The starting design was a 118-residue nanobody directed at a tail assembly chaperone from an unclassified Weaselvirus, possibly a single domain of that protein.

Target sequence: MKNIALMKQIRERITNDPNSLDMDIWSNDCGTVACIAGHAGIIEKEVVYWSSAYTMTPITDESWTELGARLLGVDEETADFWFHETDNQGALEILDAFIAGEEIDILEVVRETKARQWLEFSDALDEDFDA

Starting nanobody: QVQLQESGGGLVQAGGSLRLSCAASAATFKFDVMGWYRQAPGKERAAAAAATVGGTTFAADSVKGRFTISRDNAKNTVYLQMNSLKPEDTAVYYCAALYLGGGYERYWGQGTQVTVSS

The two are predicted to dock like this:
Amino acid sequence: MKNIALMKQIRERITNDPNSLDMDIWSNDCGTVACIAGHAGIIEKEVVYWSSAYTMTPITDESWTELGARLLGVDEETADFWFHETDNQGALEILDAFIAGEEIDILEVVRETKARQWLEFSDALDEDFDA
Amino acid sequence: QVQLQESGGGLVQAGGSLRLSCAASAATFKFDVMGWYRQAPGKERAAAAAATVGGTTFAADSVKGRFTISRDNAKNTVYLQMNSLKPEDTAVYYCAALYLGGGYERYWGQGTQVTVSS
């Protein structure tokens, strides 16, 4: 069952500070910038700063993906695509659709993310796909 | 063995139009994203346009309004309608495709030359 209340809290944090969302990381050292799963863990106080490693980490033995899936009430396939395969725009599109109770094609959001990265790759120049 | 084959390239006068096609052979699956890159002489390869299997399209700023990408998903085929061509559009145009299954496999065509004369 989706945790809409937590999703709304995450959305509010991002609305108040759009730079707090970064789908390229789980969380920064102080928990002020994170992906969707990172925000969930920070809000629910299920992550801890590990000073010797300078990183935030789940309190439990769960991976970040497992933690986010459990806290947000989504299946692991949805979590895998959402947390690993979307950019900021795609992640918010999914979050907003879930909050609204709307159906959303997760895989198509991933495709759109990859298409945006496709164009960014060319604009990024020497980072080509020759390998 | 999946192969992408471009067609429709050639020589055209500035202001003219061309339509590129790219068909995938031997694929038993539909590509999640198909699109076009181009490489002008002395330049790095750059994306021109892309289309998802779901119908969303993207185009580089340099070609917006002039190039239109479309797909025939049943045929695993992508098209690039190129209008109002300029000499700076001269390049080798490469078809590319992305399959998200099996670890994000990316495929490239051999390229087709487009030459726009002034």

Every structure and every statement about binding here came from computation, with no experiment behind it. Residues are numbered sequentially along each chain, not by an antibody scheme.

The nanobody lay along a target helix. In CDR2, T52, T56 and the backbone of G54 hydrogen-bonded to target E108, and T56 also bonded to E112. D32 of CDR1 formed a salt bridge with target R111. Further along, binder F58 rested on E112, A115, R116 and L119, while V33, Y37 and A96 gathered around target W118. In CDR3, L98 and Y104 met target K114, with Y104 also hydrogen-bonding to E85 in a target loop.

## Round 1: G55→N + L100→Y

This pair of substitutions caused a large decrease in predicted affinity. Binder G55 had only grazed target E108, and L100 had sat lightly against L107, V110, R111 and K114. The variant could not be placed reliably on the target. Losing a flexible glycine or adding a bulky ring might have been responsible, but the two effects could not be separated.

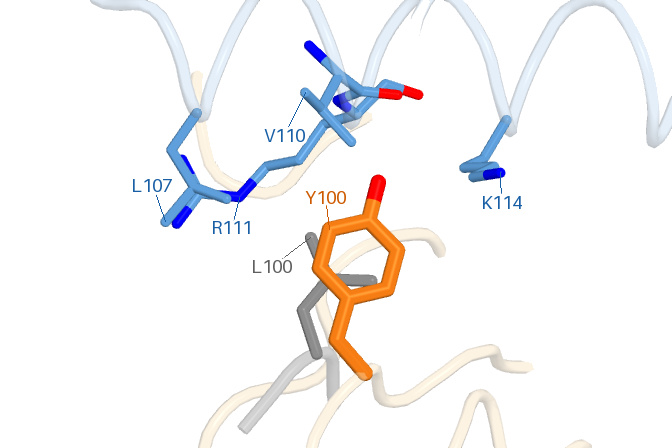
L100→Y near target L107, V110, R111 and K114, with the old side chain gray, the new one orange and target residues blue. Dashes in these pictures mark polar contacts in a single prediction; only those that persist from model to model count as bonds in the text.

## Round 2: A59→W

Predicted affinity decreased sharply with A59→W. The alanine, in CDR2, had made only faint contact with target L119, and the tryptophan variant had no dependable binding pose. So large a ring may have crowded the interface or disturbed the neighboring binder residue F58.

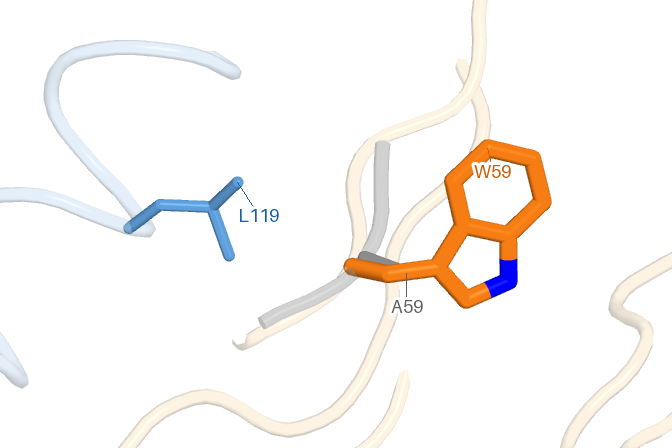
A59→W near target L119, with the variant laid onto the earlier design's pose.

## Round 3: V33→L

V33→L decreased predicted affinity. The CDR1 valine had fitted against target R111 and W118, whereas leucine left the pose uncertain. Both side chains are hydrophobic, so the likelier problem was shape: leucine reaches further and branches at a different carbon.

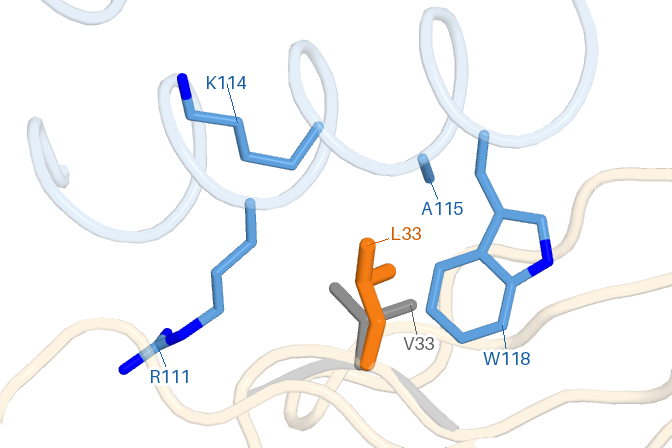
V33→L among target R111, K114, A115 and W118, with the variant laid onto the earlier pose.

## Round 4: A59→P

With A59→P, predicted affinity increased, and the variant became the best design so far. Proline brushed target L119 just as alanine had, so the contacts did not explain the gain. Its ring restricts the backbone and may have steadied the segment carrying F58 without tryptophan's bulk.

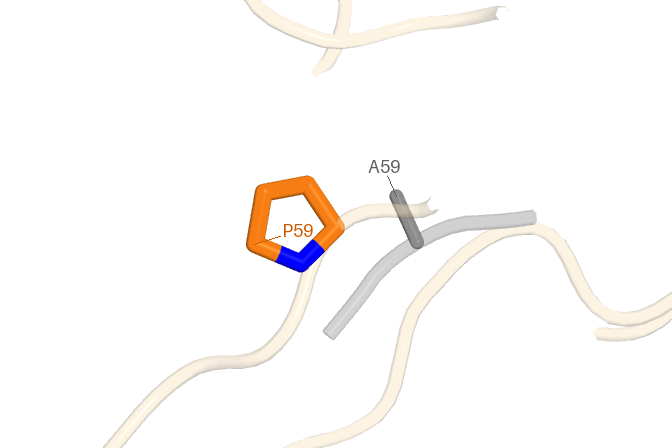
A59→P, with no target residue close enough to be drawn.

## Round 5: D32→S + T52→Q

A large decrease in predicted affinity followed these two substitutions. Binder D32 had held the salt bridge to target R111, while T52 had hydrogen-bonded to E108 and lain against R111 and E112. No trustworthy pose emerged afterward. Serine lacks the charge for a salt bridge, and glutamine carries its polar group further out than threonine, so either could have done the damage.

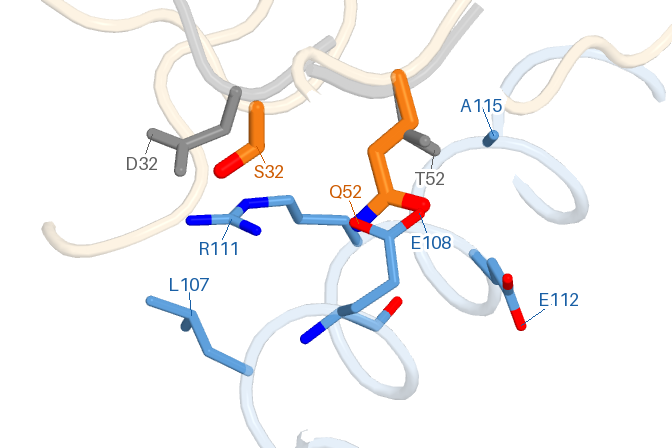
D32→S + T52→Q near target E108, R111 and E112, with the variant laid onto the earlier pose.

## Round 6: T56→I

T56→I decreased predicted affinity steeply. The threonine had hydrogen-bonded to both E108 and E112 on the target, and without it the binder's placement became unreliable. Isoleucine keeps the branched shape but has no side-chain donor, which suggested that these two glutamates needed a polar partner.

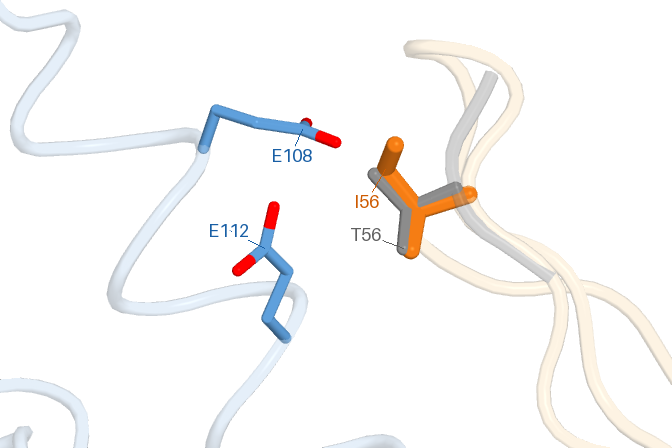
T56→I beside target E108 and E112.

## Round 7: G54→L + L100→F

Predicted affinity showed a large decrease for this combination. Binder G54 had reached target E108 through its backbone, and L100 had skimmed L107, V110, R111 and K114. The variant did not settle into a credible pose. Leucine could have distorted the CDR2 turn, and phenylalanine could have crowded the helix, but neither was tested alone in this round.

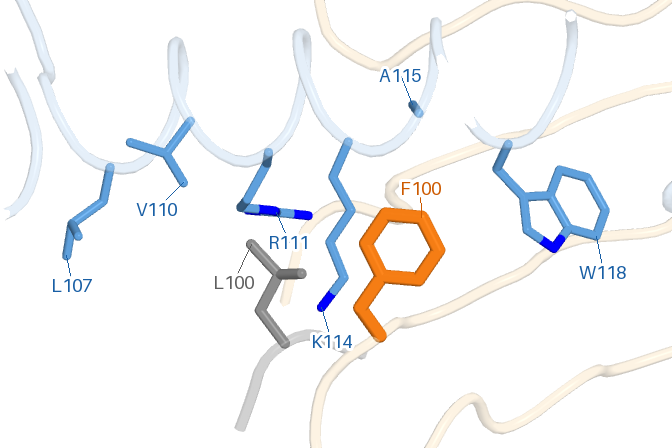
L100→F near target L107, V110, R111 and K114.

## Round 8: L100→W

On its own, L100→W produced a large decrease in predicted affinity. The leucine's light contacts along the target helix gave way to an uncertain pose. All three variants with an aromatic residue here had now fared badly, though only this one isolated the position. Sparse contact evidently did not mean there was room for a ring.

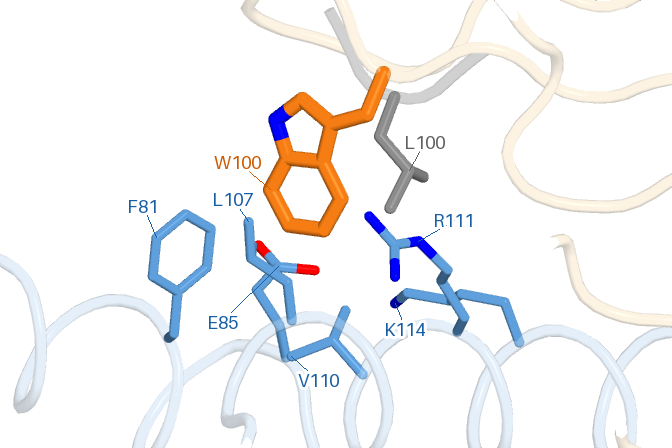
L100→W near target F81, E85, L107, V110, R111 and K114.

## Round 9: V53→L + R106→I

Together, these substitutions increased predicted affinity, and both were carried forward alongside P59. Binder L53 leaned on target R111 as valine had. In CDR3, R106 had lacked a steady partner, whereas isoleucine packed against target L125 and D128. That added contact was a plausible source of the gain, but so was a better fit of leucine along the arginine's aliphatic stem.

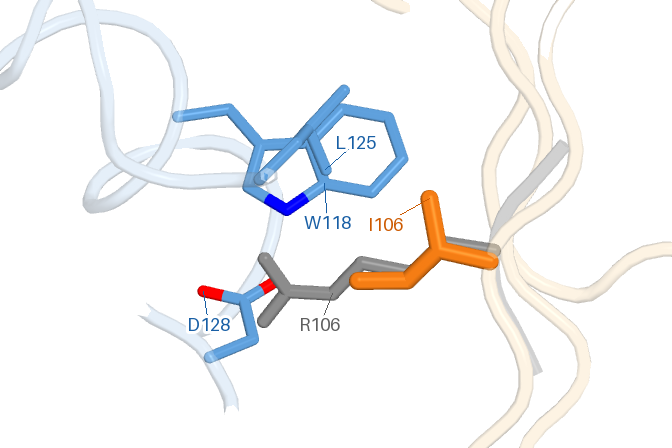
R106→I near target W118, L125 and D128.

## Round 10: G54→L

Predicted affinity decreased when G54→L was made alone. Leucine packed on target E108, and binder T52 gained packing there too, but the backbone hydrogen bond from position 54 disappeared. Glycine probably allowed the turn to aim its backbone at the carboxylate, and nonpolar contact seemed a poor replacement.

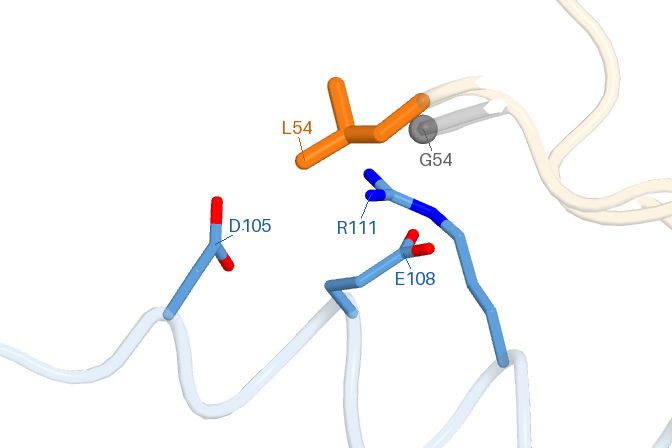
G54→L near target D105, E108 and R111.

## Round 11: F58→K + I106→W

The result was a large decrease in predicted affinity. Binder K58 still touched target A115 and L119, but lost phenylalanine's packing on E112 and R116 and brought a positive charge close to R116. W106 contacted target W118 instead of L125 and D128. Elsewhere, binder L100 gained contact with K114, while T56 lost its hydrogen bond to E108. Repulsion and reduced coverage at position 58 offered a reasonable explanation, although the tryptophan may have contributed.

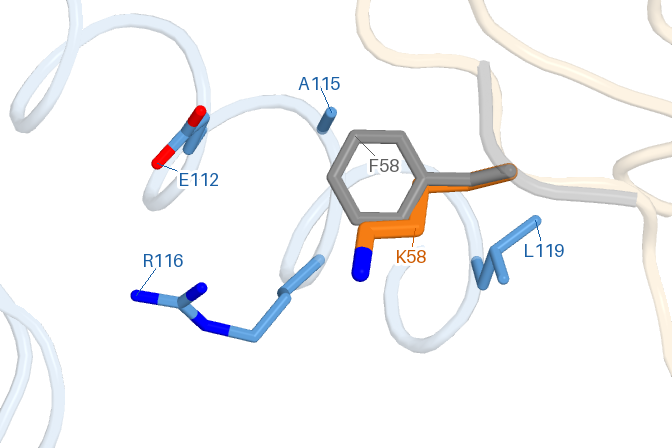
F58→K against target E112, A115, R116 and L119.

## Round 12: Y104→D + I106→T

Predicted affinity increased, making this the best design so far. Binder Y104, which by then only packed on target K114, became an aspartate that formed a salt bridge with it, despite lying near the like-charged E85. T106 gave up the contacts with L125 and D128, and binder L100 gained packing on K114. The salt bridge may have helped, but the gain belonged to the pair. Contact from position 106 was apparently dispensable.

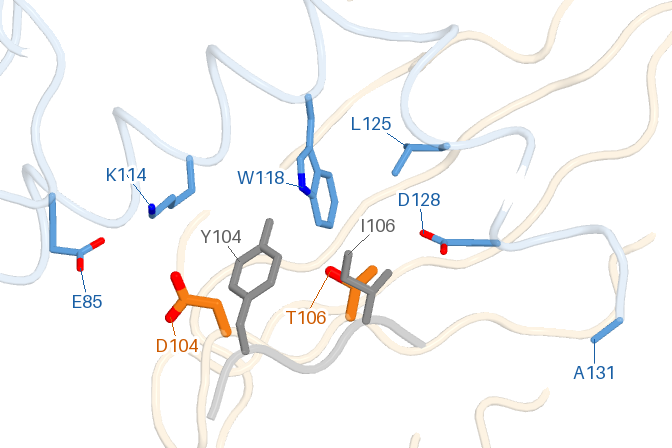
Y104→D + I106→T with target E85, K114, W118, L125 and D128.

## Round 13: P59→A + L100→E

These substitutions decreased predicted affinity. Binder position 59 still only skirted target L119, while E100 lost the leucine's packing on K114 and sat near the negatively charged E85. New framework contacts appeared: A46 packed on target S122, and A47 and D61 made backbone hydrogen bonds to S122 and D123, respectively. They did not offset the loss, which could have come from repulsion, removal of the proline, or both.

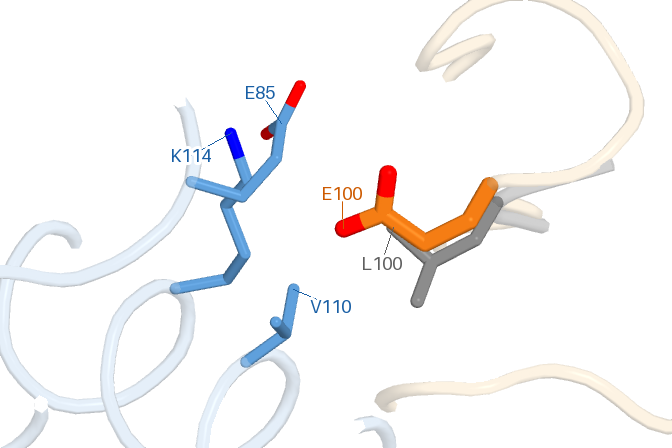
L100→E near target E85, V110 and K114, with the old binder laid onto the new pose.

## Round 14: L100→E

With the proline retained, L100→E again decreased predicted affinity. Glutamate kept the packing on target K114 this time but remained close to E85, and binder V33 lost contact with A115. The nearby lysine might have seemed an attractive partner, yet another acid beside target E85, with binder D104 already there, probably cost more than it returned.

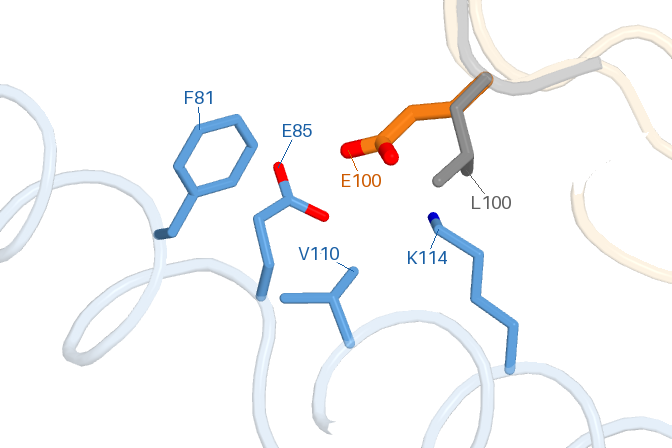
L100→E near target F81, E85, V110 and K114, with the old binder laid onto the new pose.

## Round 15: T28→G + D104→Y

Predicted affinity was essentially unchanged, and neither substitution was kept. Binder position 28 had no steady target contact before or after. Y104 traded the salt bridge and the nearby like charge for packing on target E85 and K114, while L100 lost its contact with K114. Unless G28 masked a difference, tyrosine and aspartate served about equally, which cautioned against crediting round 12 to the salt bridge alone.

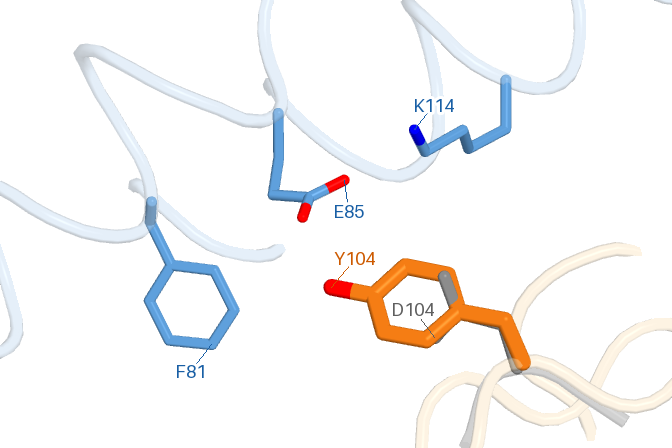
D104→Y near target F81, E85 and K114, with the old binder laid onto the new pose.

## Round 16: T56→N

T56→N left predicted affinity about level, so threonine stayed. Asparagine preserved the hydrogen bonds to target E108 and E112 and the packing on E112. Binder K43 gained contact with target F129, and A46 and A47 with S122, while V33 lost A115. Set beside the isoleucine result, this suggested that donating hydrogen bonds mattered more here than exact shape.

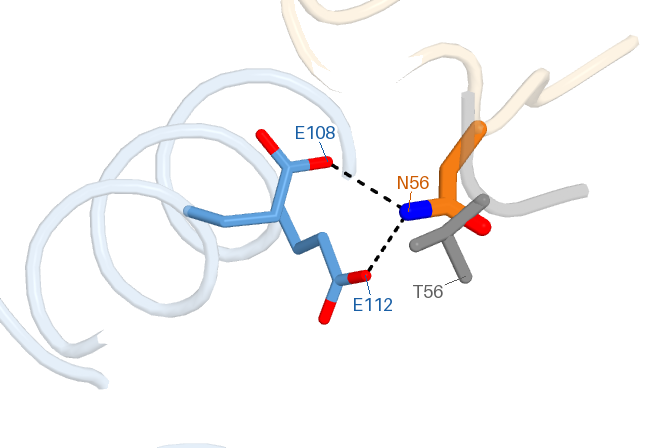
T56→N beside target E108 and E112.

## Round 17: F58→M + A97→R

Predicted affinity decreased heavily with this pair. Binder F58 had covered target E112, A115, R116 and L119, and A97 had been in marginal contact with W118. The variant yielded no reliable pose. Flexible methionine may have matched the surface less well than a flat ring, or arginine may have disrupted the base of CDR3; their shares remained unknown.

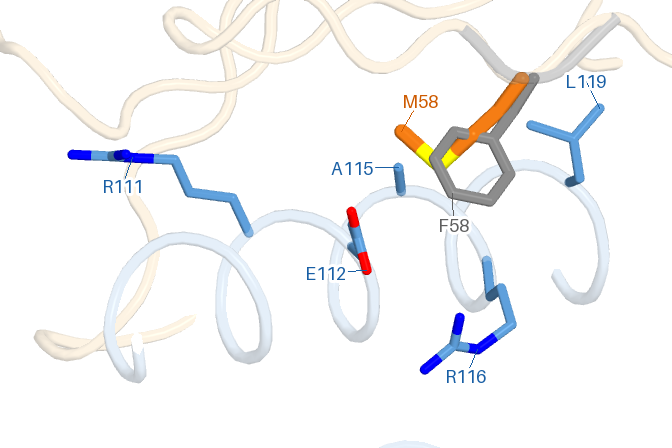
F58→M near target R111, E112, A115, R116 and L119, with the variant laid onto the earlier pose.

## The resulting design

The best design overall came from round 12 and differed from the start by V53→L + A59→P + Y104→D + R106→T. Its predicted affinity was far higher than the starting design's, although confidence in its modelled interface was only moderate.

Final nanobody: QVQLQESGGGLVQAGGSLRLSCAASAATFKFDVMGWYRQAPGKERAAAAAATLGGTTFPADSVKGRFTISRDNAKNTVYLQMNSLKPEDTAVYYCAALYLGGGDETYWGQGTQVTVSS

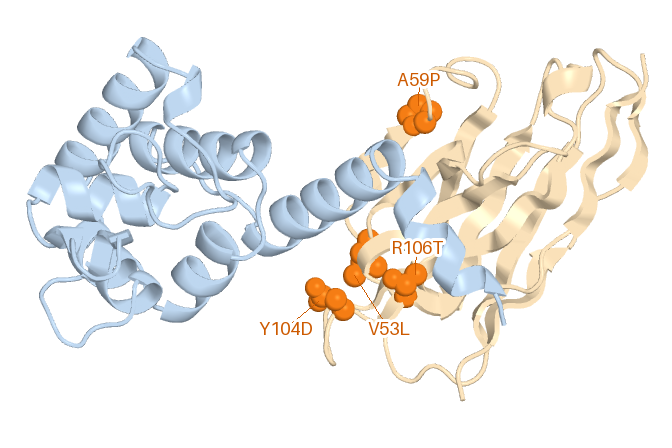
The whole final complex, with the target pale blue, the binder pale orange and side chains that differ from the start as orange spheres.

## What the predictions favored

The predictions favored a binder that followed the changing chemistry of the target helix. Target E108 and E112 called for hydrogen-bond donors, supplied by T52, the G54 backbone and threonine or asparagine at 56. R111 was met by the acidic D32 and the aliphatic V33 and L53. W118 was surrounded by V33, Y37, A47, A50, A96 and L98, and F58 covered the stretch from E112 to L119. Both D32 and F58 looked worth keeping, though each was replaced only in paired substitutions.

Around target K114, the predictions favored leucine at binder position 100 and appeared to accept either aspartate or tyrosine at 104. Proline was preferred at 59, while 106 did not need to touch the target. The choices to avoid were extra bulk at 33, leucine at 54, a nonpolar side chain at 56, tryptophan at 59, an aromatic or acidic residue at 100 and, less certainly, a positive charge at 58 beside target R116.